Target, a bacterial dihydrolipoyl dehydrogenase (possibly a single domain of it): MSESIKLIYKILKILEQSMDYPEFDVDRLSPEALGISASRRDALLEMLLKKGYIDGIEVKKYIGDKYNTVIGIENIKITIDGLEYLEDNSLMKKAANLAKGIAEIVS

Starting antibody Fv: VH: QVQLVQSGAEVKKPGSSVKVSCKASGGTFNGYFLSWVRQAPGQGLEWMGRIITSYGTANYAQKFQGRVTITADKSTSTAYMELSSLRSEDTAVYYCARGLGDGEESLLGFAYWGQGTLVTVSS VL: DIQMTQSPSSVSASVGDRVTITCRASQGNSLFLAWYQQTPGKAPKLLIYAASTLQSGVPSRFSGSGSGTDFTLTISSLQPEDFATYYCQQKYLRKYTFGPGTKVDIK

The site comprised helical residues, among them Gln17, Asp27, Arg28, Glu32 and Ala33, and loop residues including Tyr21, Glu23 and Asp25. Broadly, VL faced Tyr21 through Arg28, while VH covered Asp27 through Ala38. Numbering is sequential along each chain; antibody residues are marked VH or VL, and unmarked residues belong to the target.

All structures were predictions, and effects on binding were computed from their interface scores rather than measured. Each candidate was built on and compared with the baseline, the best design up to that point.

The first candidate, VL N29K, replaced a CDR-L1 asparagine that hydrogen-bonded to Tyr21 and packed against it. It was far inferior by the score. The lysine kept the packing without the hydrogen bond, and VH Leu107 gained contact with Ala33. A positive charge may have been unwelcome so near Arg28.

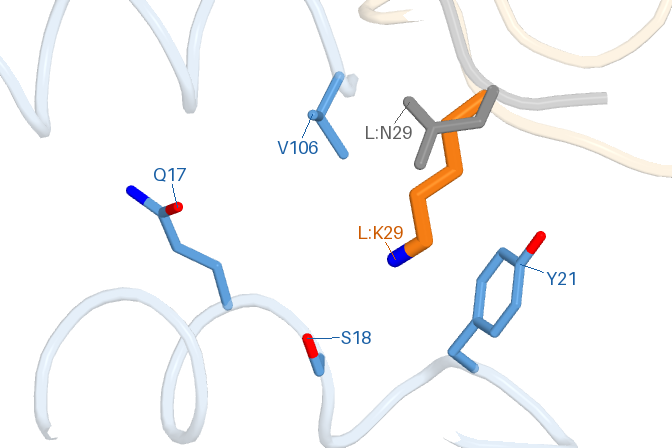
VL N29K near Gln17, Ser18, Tyr21 and Val106, with the old binder laid onto the new pose, the old side chain gray, the new one orange and target residues blue. The close-ups each come from a single predicted structure, whose polar contacts are dashed; the discussion ignores those that don't recur across predictions.

In CDR-L3, VL Y92I removed a tyrosine that hydrogen-bonded to Glu23. This was predicted to weaken binding greatly, and the complex could not be modelled with confidence. Isoleucine has neither a hydroxyl nor an aromatic ring, and either loss could have mattered.

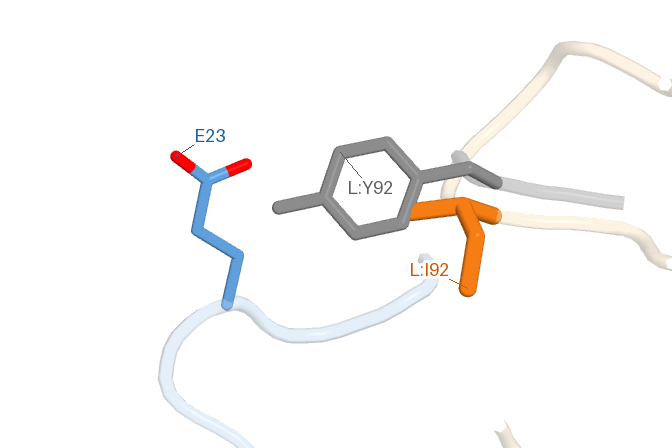
VL Y92I beside Glu23.

VL N29Q lengthened the amide side chain that bonded to and lay against Tyr21. The candidate was superior by the score and became the baseline. Glutamine retained only the packing, while VH Tyr55 gained contact with Pro31. The hydrogen bond to Tyr21 thus appeared dispensable, and a longer neutral side chain may have fitted more comfortably.

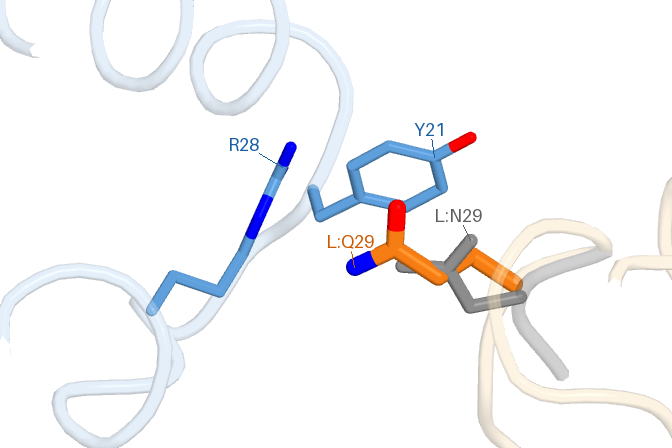
VL N29Q with Tyr21 and Arg28, the old binder laid onto the new pose.

VL Q29V then exchanged that glutamine, which rested on Tyr21, for valine. Predicted binding weakened sharply, and no reliable pose emerged. A short, branched, nonpolar side chain probably lacked the reach or polarity that this position needed.

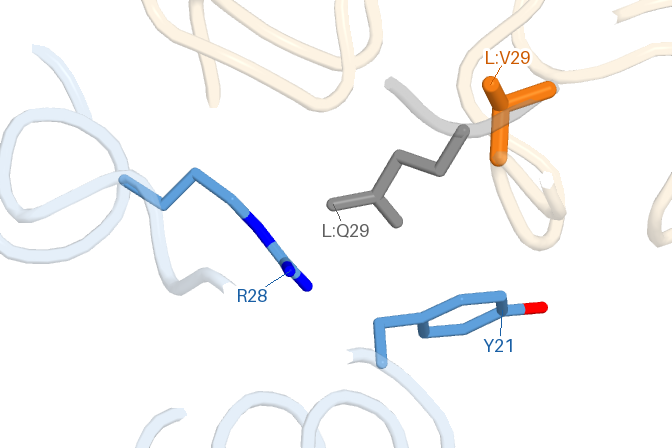
VL Q29V with Tyr21 and Arg28.

VL K91R altered a CDR-L3 lysine that formed salt bridges with Asp25 and Asp27 and also packed on the latter. Although it conserved the charge, the mutation proved far inferior by the score. The pose became uncertain, perhaps because the broad guanidinium group could not fit where the compact amine had joined the aspartates.

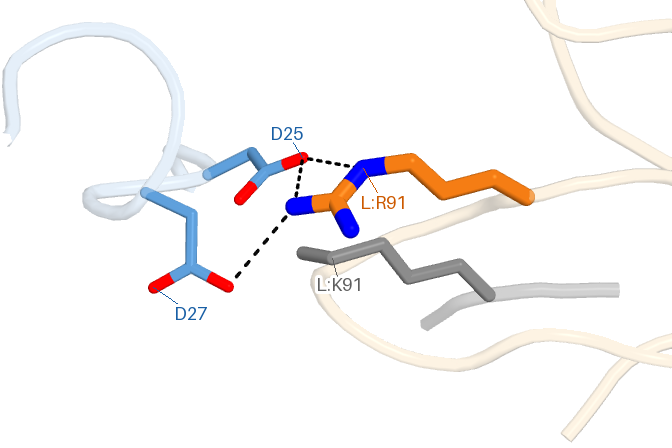
VL K91R with Asp25 and Asp27.

In CDR-H3, VH G103S added a side chain to a glycine that only grazed Glu32 and Ala33. It was predicted to weaken binding. Serine made the same marginal contacts, but VH Ile52 lost its packing on Glu32, suggesting that the loop depended on glycine's small size or backbone freedom.

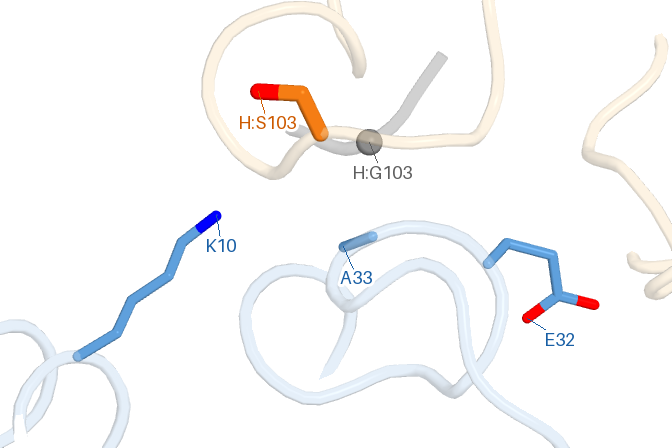
VH G103S near Lys10, Glu32 and Ala33.

VH S54R/E105D changed both a CDR-H2 serine hydrogen-bonded to Glu32 and a CDR-H3 glutamate with no consistent target contact. The pair was far inferior by the score and gave no dependable model of the complex. Crowding Glu32 with a bulky arginine was a plausible cause, but the two effects could not be separated.

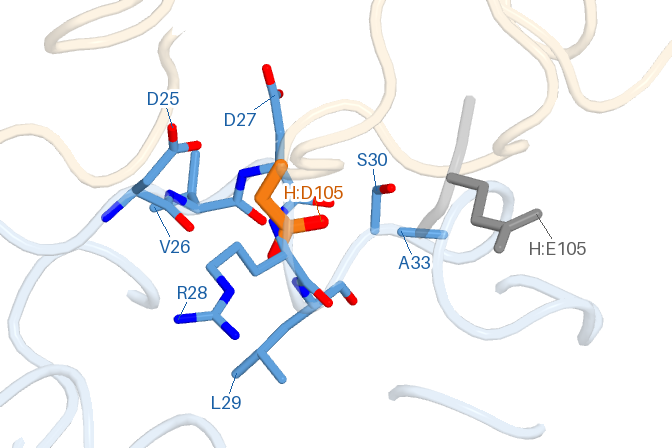
VH E105D near the target segment from Asp25 to Ser30 and Ala33, with the variant laid onto the earlier design's pose.

VL T53E placed a negative charge in CDR-L2, where the threonine had no lasting contact with the target. Predicted binding was essentially unchanged, and the mutation was not retained. The glutamate also found no partner, as expected of a position outside the interface.

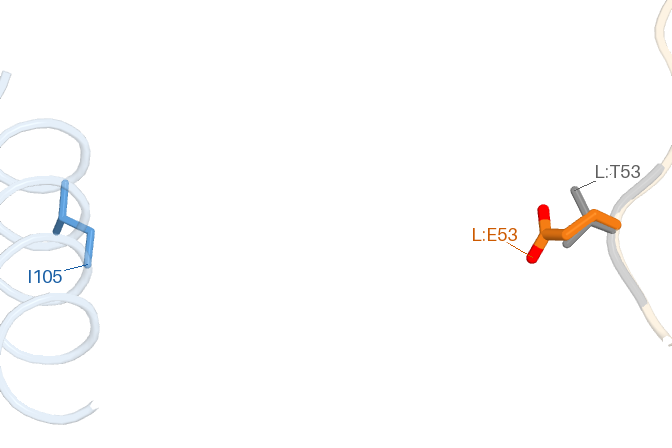
VL T53E with Ile105.

The next candidate, VH Y32R/VL T53A, replaced a CDR-H1 tyrosine that brushed Glu32 and the same unengaged threonine. By the score it was comparable to the baseline, which stood. The arginine formed no salt bridge with Glu32, and the alanine made no steady contact. VH Tyr55 lost its packing on Pro31 and Ala38, hinting that those contacts contributed little.

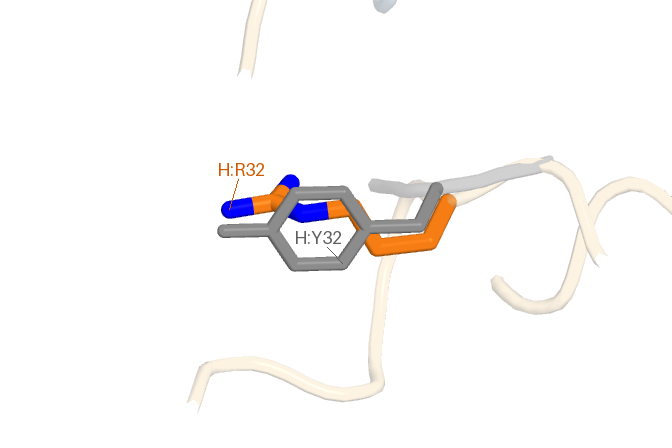
VH Y32R, with no target residue close enough to be drawn.

VL F32Y added a hydroxyl to a CDR-L1 ring that packed against Asp25 and Arg28. The result was inferior by the score. Tyrosine hydrogen-bonded to Asp25 but gave up the packing, and VH Leu107 also lost its hold on Arg28. The new bond apparently did not repay the lost enclosure of the arginine.

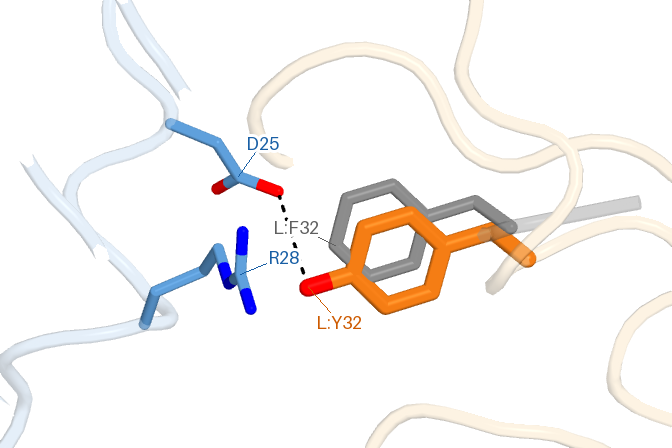
VL F32Y with Asp25 and Arg28.

VL Q29D substituted an acid for the glutamine lying against Tyr21, and was predicted to weaken binding. Aspartate nonetheless packed on Tyr21, hydrogen-bonded to it and formed a salt bridge with Arg28, while VL Phe32 lost contact with Asp25. That loss, or the cost of desolvating a charge, may have outweighed the added bonds.

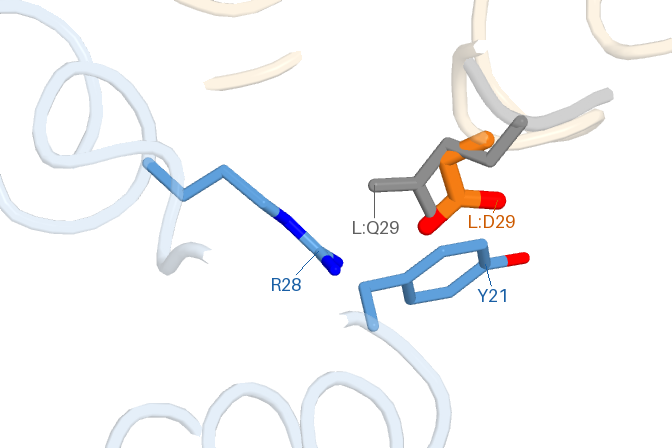
VL Q29D with Tyr21 and Arg28.

VL Y92K put lysine in place of the tyrosine that hydrogen-bonded to Glu23. The score ranked it as far inferior. A salt bridge to Glu23 did form, and VL Leu93 gained a backbone hydrogen bond to Asp25, but packing was lost between VL Leu93 and Glu23 and between VH Phe33 and Asp27. Together with the isoleucine result, this suggested that the tyrosine's ring helped to seat the loop.

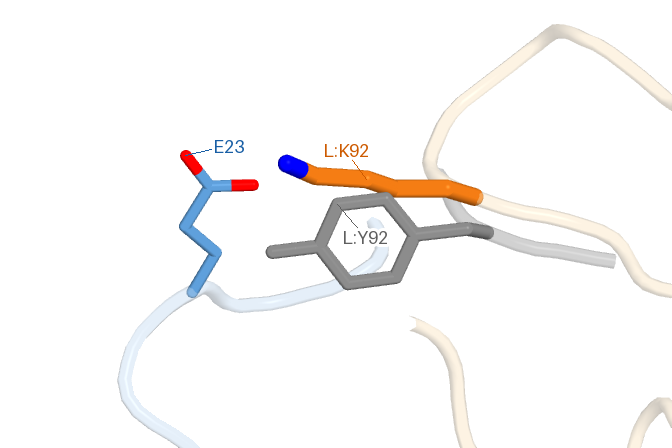
VL Y92K beside Glu23.

At the neighboring position, VL L93F enlarged a leucine that packed on Glu23. The mutation was predicted to weaken binding substantially. Phenylalanine only skimmed Glu23, Phe24, Asp25 and Asp27, presumably because its rigid ring could not settle where the leucine had.

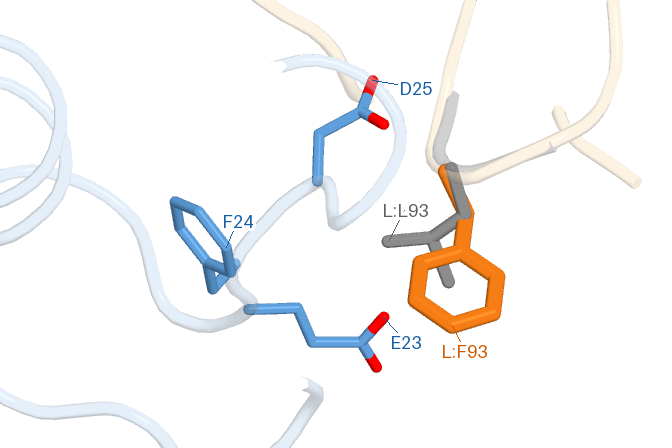
VL L93F with Glu23, Phe24 and Asp25.

VL R94A truncated a CDR-L3 arginine in slight contact with Val26 and Asp27. It was predicted to strengthen binding and was carried forward. Alanine remained at the fringe of Asp27, and VL Leu93 now packed on Asp25 as well. Removing a long side chain that formed no salt bridge may have let the loop sit closer.

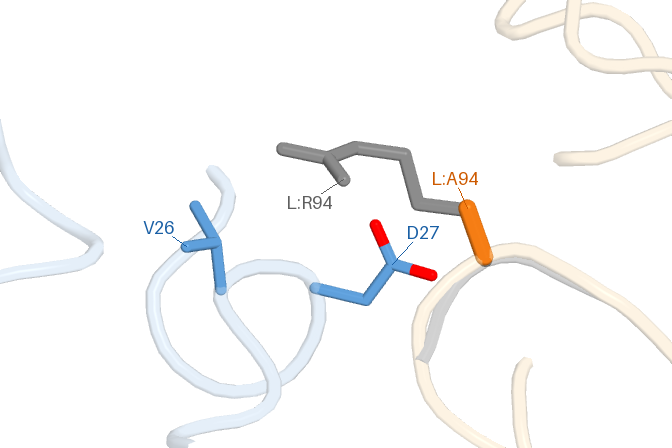
VL R94A with Val26 and Asp27.

VH F29S replaced a CDR-H1 phenylalanine that did not consistently reach the target. The score showed no appreciable difference, so the baseline was kept. Serine was likewise out of contact, which probably explained the indifference.

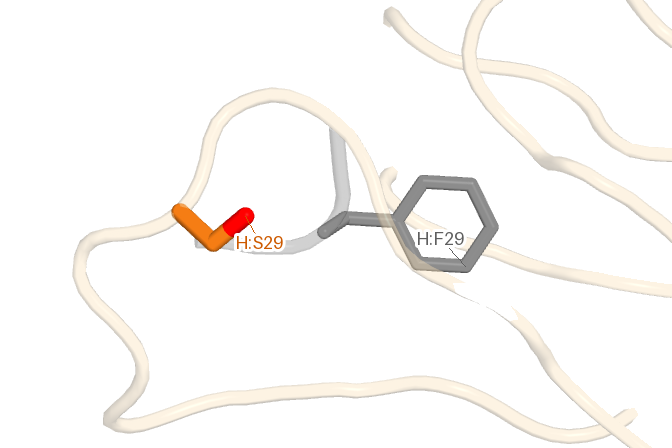
VH F29S, with the old binder laid onto the new pose and no target residue near enough to be drawn.

VH Y55S/E105L combined the loss of a CDR-H2 tyrosine packed on Pro31 and Ala38 with replacement of the unengaged CDR-H3 glutamate. This candidate was superior by the score, and both mutations entered the baseline. The serine scarcely met Glu32 and the leucine had no stable contact, yet VH Tyr32 and VH Ser54 gained packing on Glu32, as did VH Leu107 on Ala33. Less bulk, or less negative charge near an acidic surface, might have allowed a closer approach; neither mutation was tested alone.

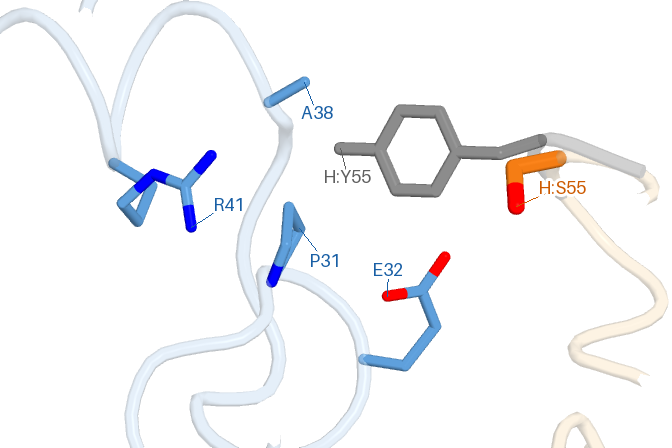
VH Y55S with Pro31, Glu32, Ala38 and Arg41.

VL L31W introduced tryptophan at a CDR-L1 leucine that by then made only glancing contact with Arg28. It was predicted to weaken binding. The indole packed on Asp25 and Arg28, but VL Phe32 lost its packing on Arg28, VL Tyr92 its packing on Glu23, and VL Gln29 a hydrogen bond it had acquired to Gln17. The large ring seemed to gain its contacts at its neighbors' expense.

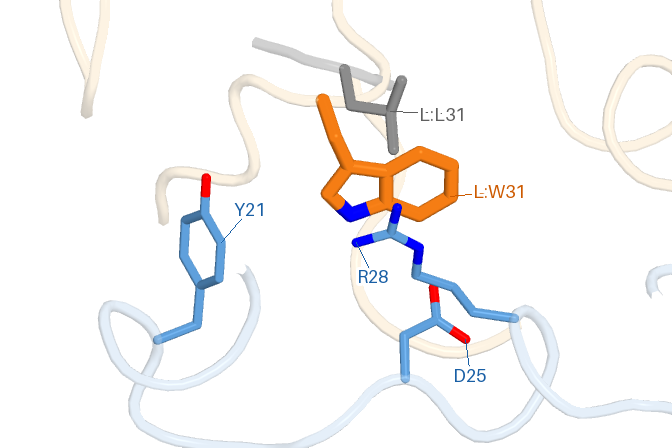
VL L31W with Tyr21, Asp25 and Arg28.

The best design overall carried VL N29Q/R94A and VH Y55S/E105L. It was far superior to the starting antibody by the score, and its interface was predicted with confidence.

Final antibody Fv: VH: QVQLVQSGAEVKKPGSSVKVSCKASGGTFNGYFLSWVRQAPGQGLEWMGRIITSSGTANYAQKFQGRVTITADKSTSTAYMELSSLRSEDTAVYYCARGLGDGELSLLGFAYWGQGTLVTVSS VL: DIQMTQSPSSVSASVGDRVTITCRASQGQSLFLAWYQQTPGKAPKLLIYAASTLQSGVPSRFSGSGSGTDFTLTISSLQPEDFATYYCQQKYLAKYTFGPGTKVDIK

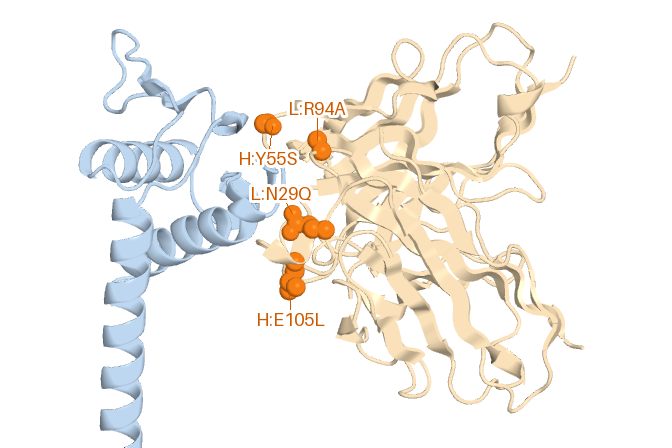
The whole final complex, with the target pale blue, the binder pale orange and side chains that differ from the start shown as orange spheres.

The predictions favored a binder that met this target's charges with closely fitted partners. Asp25 and Asp27 paired with VL Lys91, for which arginine was no substitute, and Asp27 also paired with VH Arg50. Arg28 formed a salt bridge with VH Glu104, whose backbone bonded to Ala33, and was flanked by the nonpolar VL Phe32 and VH Leu107. Glu23 was best served by tyrosine at VL 92 and leucine at VL 93, and the Tyr21 and Gln17 edge by a neutral glutamine at VL 29. Glu32 accepted a hydrogen bond from VH Ser54 amid packing from VH Tyr32, VH Phe33 and VH Ile52.

Around this core, the predictions favored small residues: glycine at VH 103, alanine at VL 94 and, in combination with VH Leu105, serine at VH 55. They disfavored charge or a short branched side chain at VL 29, large rings at VL 31 and VL 93, and new hydrogen bonds or salt bridges gained at the cost of existing packing.